# Reading the interface between a minibinder and a terminase small subunit

The binder covered a mostly helical surface of the terminase small subunit from Eubacteriales. One part of that surface was hydrophobic and rich in methionine and leucine, while another offered arginines, a tyrosine and exposed backbone leading into a loop. All structures and binding effects here were computed, with none measured experimentally.

Target sequence: MAEYEKMGLEELERLLTRKERLFVEEYEKDGNGTQAAIRAGYTAGKKNASAAVQACKLLRSPKVSAYRRARANELCRQLGISPETISLHVMEVYRRCMEAKPVMTYDRDQKEWVESGNYVFDSKGALKAMELLGKNLGMFTPGAAGGGAEAEDDPITRSLKKEQDSGLL

Starting binder, 70 residues: SEEALEARIRALSPRQRRQLRAFLLVMELMIDDFSAAAERSGVPESLQRRARSLRRRVRRVRRVLHRVDS

Here is the predicted structure of the unmutated complex.
């Protein structure tokens, strides 16, 4: 997990297969995991079901996630987007909120505090930081009153629960 | 509306659109990291729904941006 995050882009390119690298490149274009898997050469299956499953597995893979991150960071560097130009303070708040801490529990047999196996992080703070960064999207859109726009969430449709896209990423 | 979003994106310079794309890629990674951590940590469902909603908005902007740049 953390080992992949410390690897540079070249190291990750050597670690991943050509199909995995192509999947990431295609996914970066439009965020359509199923089509990215198909374009990368993974088997589509009936109604693209196999590709959808494969895309889900790839997007959850630690090495693929590290590669996605390394590529996004390199793109930001190439475009002159640095931490200072992307609201560094809000991103740092996010990073600190995401630091998980072990939940301690008391072991009555050993009479000591031990890790419960559960972790906690500041999920409210992390989510707020992400939402603030999202509001900054209007800061890059000239001539728009982005801050005054209604949320783009559809009003409650017949079923809000139908909006979950877990498998199609 | 999606028409309004597309108009705003078309008003950006090519460089501004590239910067927006890079920013959206980072945003999606941050939301994905949050969602994974939330699954392991018992985060309230209301917060997870807000994260999914934010992810949908990010993906919608990415689709429109891709269409404009195509």
């Amino acid at each position: 997990m953390a080992e992949y995050e410390k690897m540079g882009l070249e190291e990750l390119e050597r670690l991943l297969t050509r199909k995995e690298r192509l999947f990431v490149e295609e996914y970066e274009k439009d965020g359509n995991g199923t089509q990215a898997a198909i374009r990368a050469g993974y088997t589509a299956g009936k109604k693209n079901a196999s590709a959808a499953v494969q895309a889900c597995k790839l997007l959850r893979s630690p090495k693929v996630s590290a590669y996605r991150r390394a590529r996004a960071n390199e793109l930001c560097r190439q475009l002159g987007i640095s931490p200072e130009t992307i609201s560094l303070h809000v991103m740092e708040v996010y990073r600190r909120c995401m630091e998980a801490k072990p939940v301690m529990t008391y072991d009555r047999d050993q009479k000591e505090w031990v890790e419960s196996g559960n972790y906690v992080f500041d999920s409210k703070g992390a989510l707020k930081a992400m939402e603030l960064l999202g509001k900054n999207l209007g800061m890059f859109t000239p001539g728009a009153a982005g801050g005054g726009a209604e949320a783009e969430d559809d009003p409650i449709t017949r079923s809000l629960k139908k909006e979950q896209d877990s498998g199609l990423l | 509306s999606e028409e309004a979003l597309e108009a705003r994106i078309r008003a950006l310079s090519p460089r501004q659109r590239r910067q927006l794309r890079a920013f959206l890629l980072v945003m999606e990674l941050m939301i994905d990291d949050f969602s994974a951590a939330a699954e392991r940590s018992g985060v309230p469902e209301s917060l997870q729904r807000r994260a999914r909603s934010l992810r949908r908005r990010v993906r919608r902007v990415r689709r429109v941006l891709h269409r404009v740049d195509s």

The binder's helices 2 and 3 made most of the contacts, spanning the hydrophobic patch around target Met130 and the polar region around target Tyr27 and Arg68. Each trial edited the best binder so far, called the reference. Residues belong to the binder unless identified as the target's.

## 1. R8L and L54F

Arg8 in helix 1 grazed target Gly138 and Thr141, while Leu54 in helix 3 rested against target Met130 and Glu131. Once R8L and L54F were introduced, the predicted interaction weakened, and both were discarded. The variant could not be placed reliably on the target. A rigid phenylalanine ring may have crowded the leucine's site, but either edit could have been responsible.

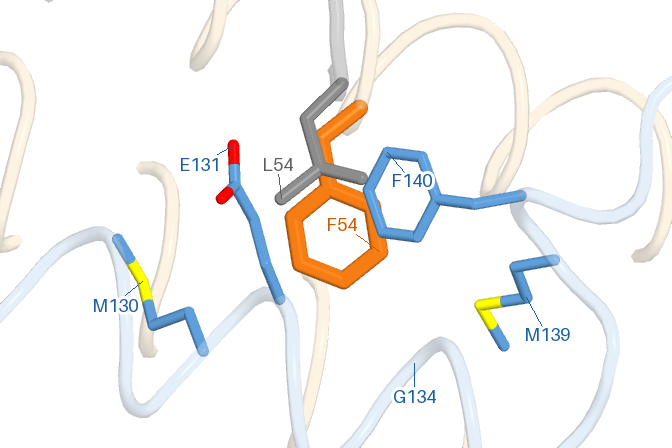
L54F, with the old side chain gray, the new one orange, and target residues including Met130, Glu131 and Phe140 blue. The close-ups each come from a single predicted structure, whose polar contacts are dashed; the description keeps to bonds found in a majority of the models.

## 2. R52V and R62A

In helix 3, Arg52 had no lasting target partner, whereas Arg62 hydrogen-bonded to the backbone of target Tyr27 and Glu28. The model said R52V with R62A left the interface about as strong, so the reference stayed. Val52 remained unengaged, and Ala62 only brushed target Lys29. The arginine's hydrogen bonds seemed dispensable, perhaps because water can satisfy exposed backbone equally well.

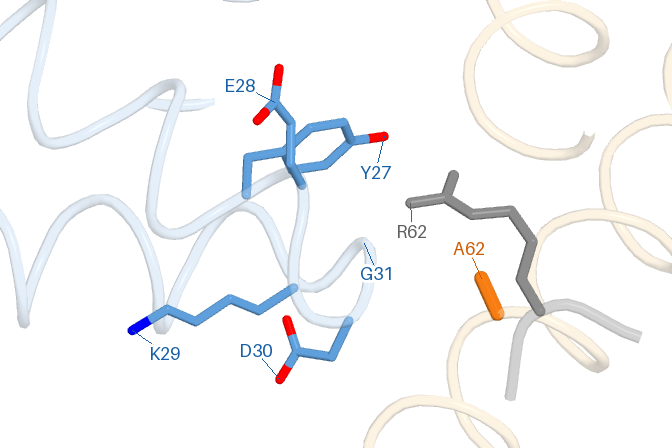
R62A beside the target stretch from Tyr27 to Gly31.

## 3. R52Y and R60K

Neither Arg52 nor Arg60, both in helix 3, consistently touched the target. When R52Y and R60K were applied, binding was expected to persist essentially unchanged, and neither was kept. Tyr52 and Lys60 found no steady partners either, which probably explains the indifference.

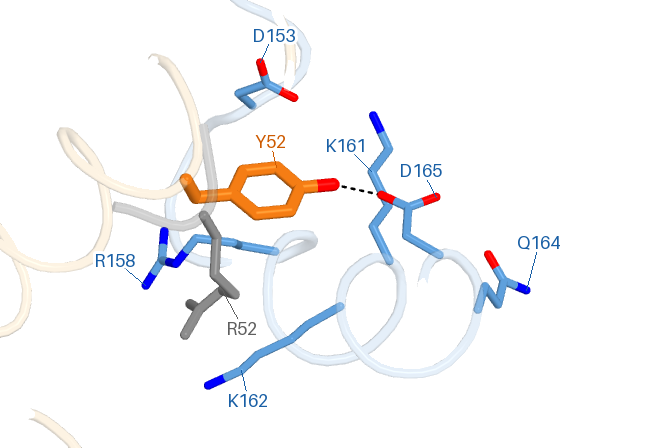
R52Y with target residues including Asp153, Arg158 and Lys161.

## 4. F23Q and R59H

Phe23 in helix 2 lay against target Ile86, Leu133 and Leu137, and Arg59 in helix 3 hydrogen-bonded to the backbone of target Gly31. In silico, the F23Q and R59H variant's affinity improved, and it became the reference.

Gln23 sat against target Ile81 and Leu137, and His59 against target Gly31. The binder's Met27 and Val58 also gained contact with target Met139. Replacing a bulky ring with a flexible side chain may have let neighbours settle closer, although the two edits were not separated.

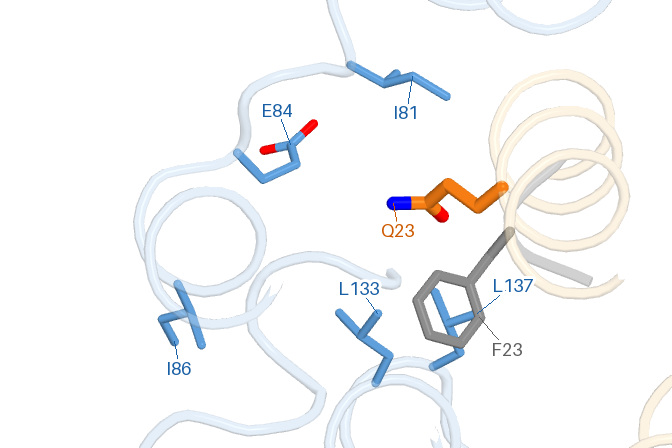
F23Q among target Ile81, Ile86, Leu133 and Leu137.

## 5. H59S and R63Q

On helix 3, His59 rested on target Gly31, and Arg63 just reached target Asp30. Computed against the reference, H59S with R63Q was flat for binding and was set aside. Ser59 only skimmed target Asp30 and Gly31, while Gln63 settled against that aspartate. New contacts, including Arg57 with target Met139, may have offset the loss of the histidine ring.

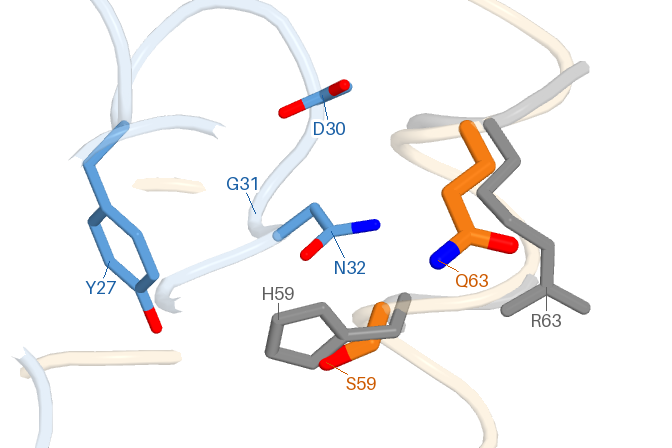
H59S and R63Q near target Tyr27, Asp30 and Gly31.

## 6. R15L and D32V

In helix 2, Arg15 hydrogen-bonded to the backbone of target Leu79, and Asp32 formed a salt bridge with target Arg68. Once R15L and D32V were introduced, the predicted interaction held at about the same strength, leaving the reference in place. Leu15 scarcely reached target Leu79, Val32 had no stable partner, and Glu39 lost its bridge to target Arg60. These charge pairs may have added little, as is common when water competes for them.

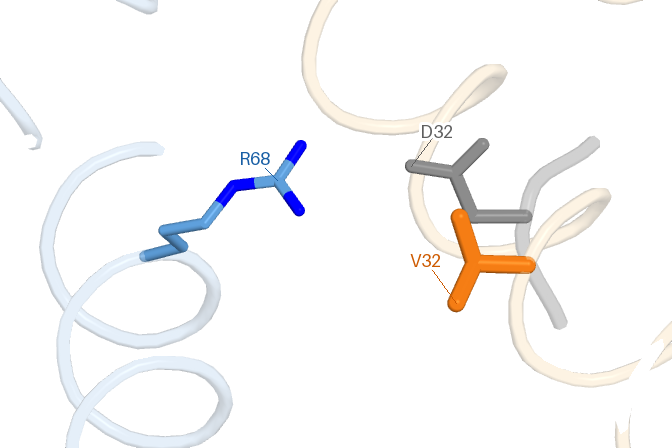
D32V beside target Arg68.

## 7. R17Q and H59R

Arg17 in helix 2 made no persistent contact, while His59 lay against target Gly31. The model said R17Q with H59R left binding much as it was, and neither was carried forward. Gln17 stayed unengaged. Arg59 hydrogen-bonded to target Tyr27 as Arg55 lost its own bond to that tyrosine, suggesting an exchange of partners with little net gain.

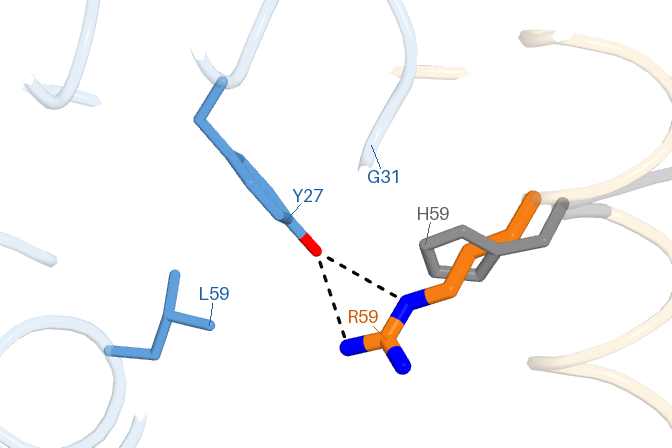
H59R with target Tyr27, Gly31 and Leu59.

## 8. L29W and F34I

In helix 2, Leu29 leaned on target Arg68 and Arg69, and Phe34 nestled among target Phe121, Ser123, Ala126, Leu127 and Met130. When L29W and F34I were applied, binding was expected to weaken, so both were dropped. No dependable bound arrangement emerged. Isoleucine may have underfilled the aromatic ring's site, or tryptophan may have been too bulky beside the arginines.

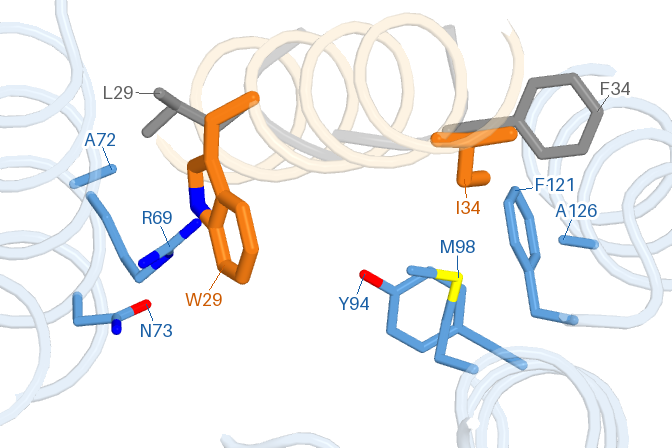
F34I and L29W with target residues including Arg69, Met98, Phe121 and Ala126.

## 9. Q23D and D32E

Along helix 2, Gln23 touched target Ile81 and Leu137, and Asp32 paired with target Arg68. In silico, the Q23D and D32E variant's affinity was on par with the reference, which was retained. Asp23 kept contact with target Leu137, and Glu32 preserved the salt bridge. Position 23 thus appeared to tolerate a small, even charged, side chain despite its hydrophobic neighbours.

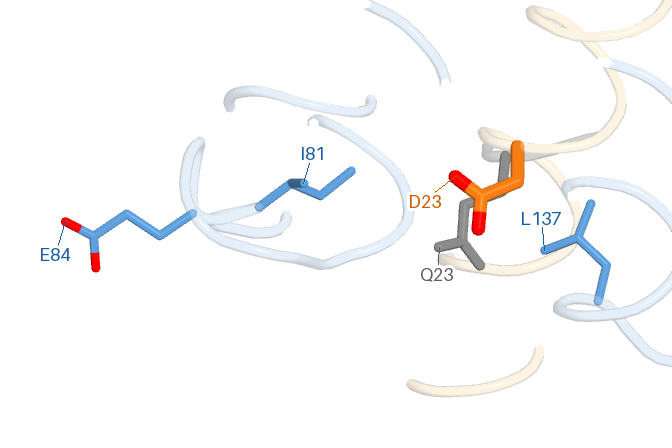
Q23D near target Ile81, Glu84 and Leu137.

## 10. I31T and H66R

Ile31 in helix 2 pressed against target Met130. His66 in helix 3 lay against target Lys29 and Asp30, hydrogen-bonding to the lysine's backbone. The computed outcome of I31T with H66R was negative for binding, and the pair was rejected.

Both new residues only grazed those partners. The binder shifted, separating Met27 from target Met139 and Leu54 from target Phe140. Threonine's smaller hydrophobic surface or arginine's longer, more mobile chain could have loosened the fit.

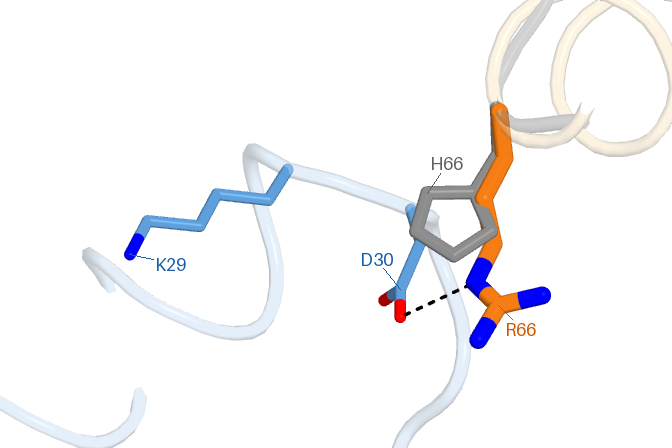
H66R near target Lys29 and Asp30, with the old binder laid onto the new pose.

## 11. Q16E and M30L

In helix 2, Gln16 had no regular partner, while Met30 sat among target Met91, Tyr94, Met130 and Leu133, with a backbone hydrogen bond to the tyrosine. Once Q16E and M30L were introduced, predicted binding persisted largely unaltered, and the reference stood. Glu16 remained free. Leu30 kept the hydrogen bond and the packing against target Met91 and Tyr94, perhaps enough hydrophobic contact to stand in for methionine.

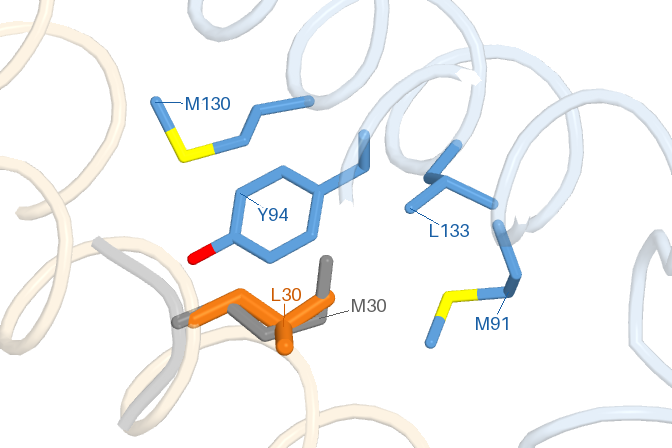
M30L among target Met91, Tyr94, Met130 and Leu133.

## 12. L24F and R50K

Leu24 in helix 2 brushed target Leu137 and Met139. Arg50 in helix 3 lay on target Leu127 and formed salt bridges with target Glu131 and Glu152. The model said L24F with R50K left interface strength about level, so neither was adopted. Phe24 engaged both hydrophobic partners more fully, while Lys50 kept its packing but lost the bridges. Gain and loss may have cancelled.

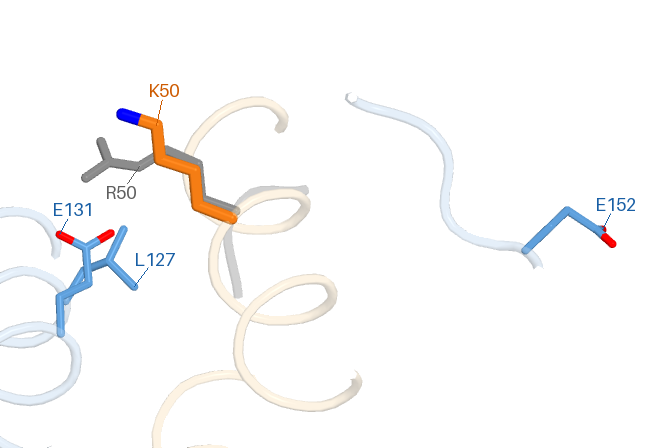
R50K with target Leu127, Glu131 and Glu152.

## 13. A22Q and M30L

Ala22 in helix 2 rested on target Leu75, and Met30 occupied its hydrophobic site beside target Tyr94. With A22Q and M30L applied, binding was expected to stay about the same, and the reference was unchanged. Gln22 only skimmed target Leu75 and Leu79, so its extra length apparently added little. Leu30 retained the backbone hydrogen bond and touched target Tyr94 and Met130, again seeming an adequate substitute.

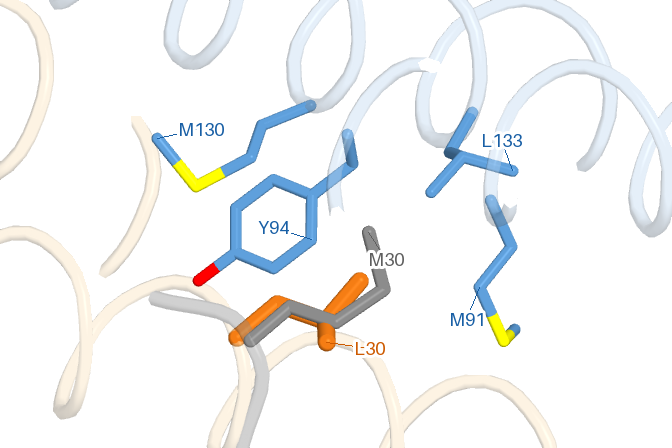
M30L beside target Tyr94, Met91, Met130 and Leu133.

## 14. M27L and R62M

Met27 in helix 2 contacted target Met130, Leu133, Gly134 and Met139, while Arg62 in helix 3 bonded to the backbone of target Tyr27 and Glu28. In silico, the M27L and R62M variant's affinity improved greatly, making it the new reference.

Leu27 fitted against target Met130, Leu133 and Met139, and Met62 lay along target Glu28, Lys29 and Asp30. Elsewhere, Phe34 reached target Met98, Arg57 reached target Met139, and His59 hydrogen-bonded to target Tyr27. Leucine has less flexibility to lose on binding, and methionine at 62 supplied packing that alanine had not. Either effect, or both, could explain the gain.

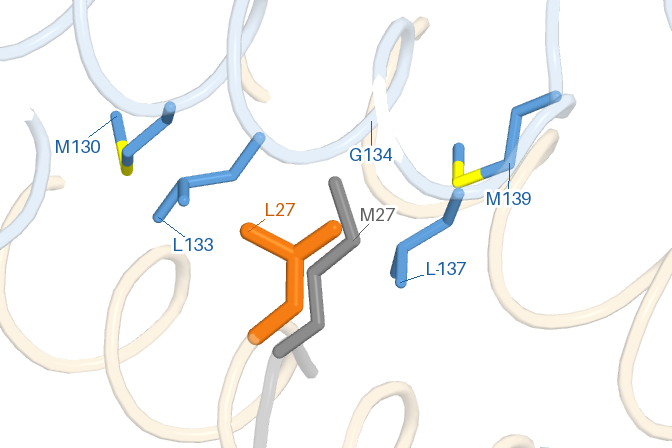
M27L among target Met130, Leu133, Gly134 and Met139.

## 15. E2V and S41L

Glu2 in helix 1 made glancing contact with target Ile156, and Ser41 in helix 2 sat against target Phe121. Computed against the reference, E2V with S41L was neutral for binding and was not kept. Val2 had no steady partner, and Leu41 met the same phenylalanine, suggesting that its added bulk found little more to cover.

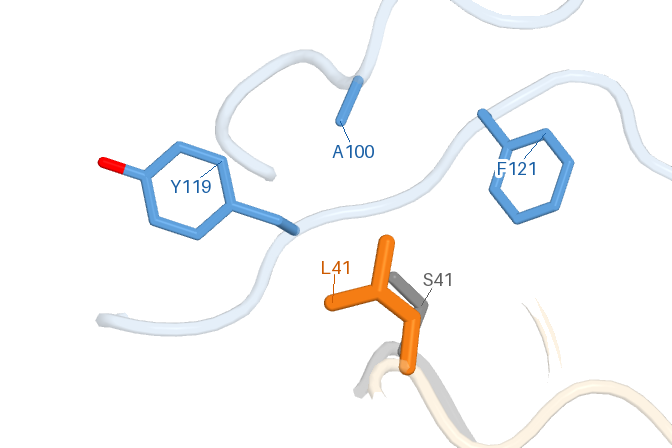
S41L near target Ala100, Tyr119 and Phe121.

## 16. Q23F and H59R

Gln23 now touched target Ile86 and Leu137. His59 lay against target Asp30 and Gly31, hydrogen-bonding to target Tyr27 and the glycine's backbone. Once Q23F and H59R restored the starting residues, the predicted interaction weakened sharply, and both were discarded.

Phe23 kept those partners and added target Glu163. Arg59 still bonded to target Tyr27 but lost the backbone bond, while Arg57 left target Met139 and Met62 left target Lys29. Since H59R had been tolerated in trial 7, crowding by phenylalanine was plausible, but the reference had since changed and neither edit was isolated.

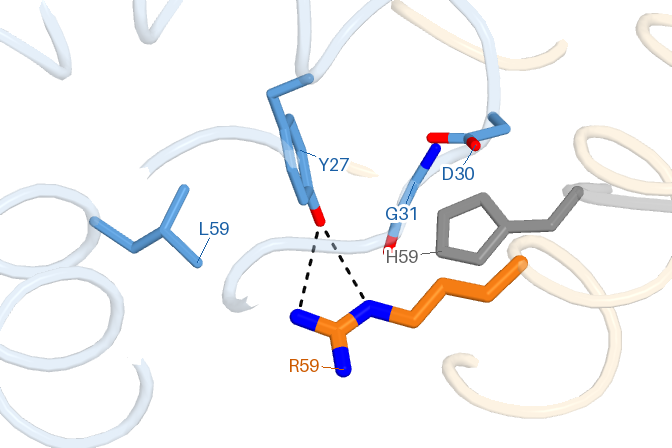
H59R with target Tyr27, Asp30 and Gly31.

## 17. Q19I and R21K

In helix 2, Gln19 lightly touched target Leu79 and Ile81, and Arg21 hydrogen-bonded to the backbone of target Glu28. The model said Q19I with R21K strengthened the interface, and both entered the reference. Ile19 nestled against target Leu79 and Ile81, while Lys21 kept the hydrogen bond and added packing against target Glu28. Isoleucine probably suited its hydrophobic neighbours better, although lysine may also have contributed.

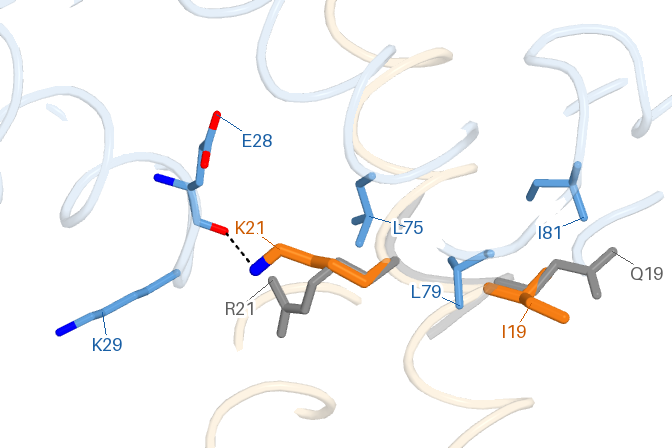
R21K and Q19I with target residues including Glu28, Leu79 and Ile81.

## What this target wants from a binder

The best design came from trial 17 and carried Q19I, R21K, F23Q, M27L, R59H and R62M. Its interface was confidently modelled, and its predicted binding was far better than the starting design's.

Final sequence: SEEALEARIRALSPRQRRILKAQLLVLELMIDDFSAAAERSGVPESLQRRARSLRRRVHRVMRVLHRVDS

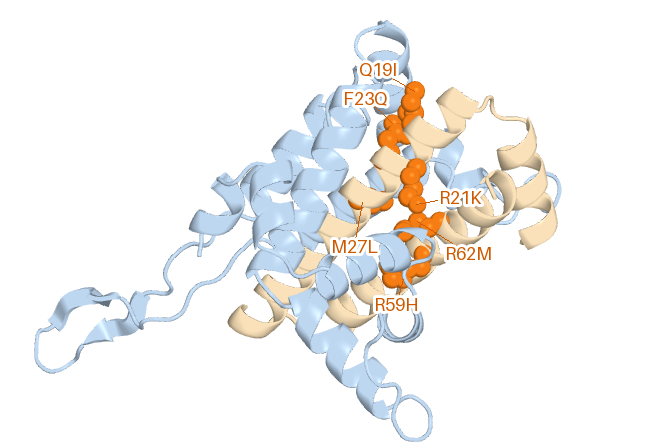
The final complex, with the target pale blue, the binder pale orange and side chains that differ from the start as orange spheres.

The predictions favored a hydrophobic centre of Leu27, Met30, Ile31, Phe34 and Leu54 around target Met130, with leucine also acceptable at 30. Beside it, they favored Ile19 against target Leu79 and Ile81, and a modest polar residue at 23. Along the target's Tyr27 to Gly31 stretch, they favored side chains lying close to the surface: Lys21, His59, Met62 and His66. The salt bridges from positions 32 and 50 appeared less critical, and edits at unengaged positions brought no evident gain.

The predictions argued most strongly against restoring Phe23 with Arg59, and also against R8L with L54F, L29W with F34I, and I31T with H66R. Each of those last three pairs reshaped a residue in the hydrophobic centre, so preserving the fit at 31, 34 and 54 looked prudent. Because edits always came in pairs, these preferences for individual positions remain inferences.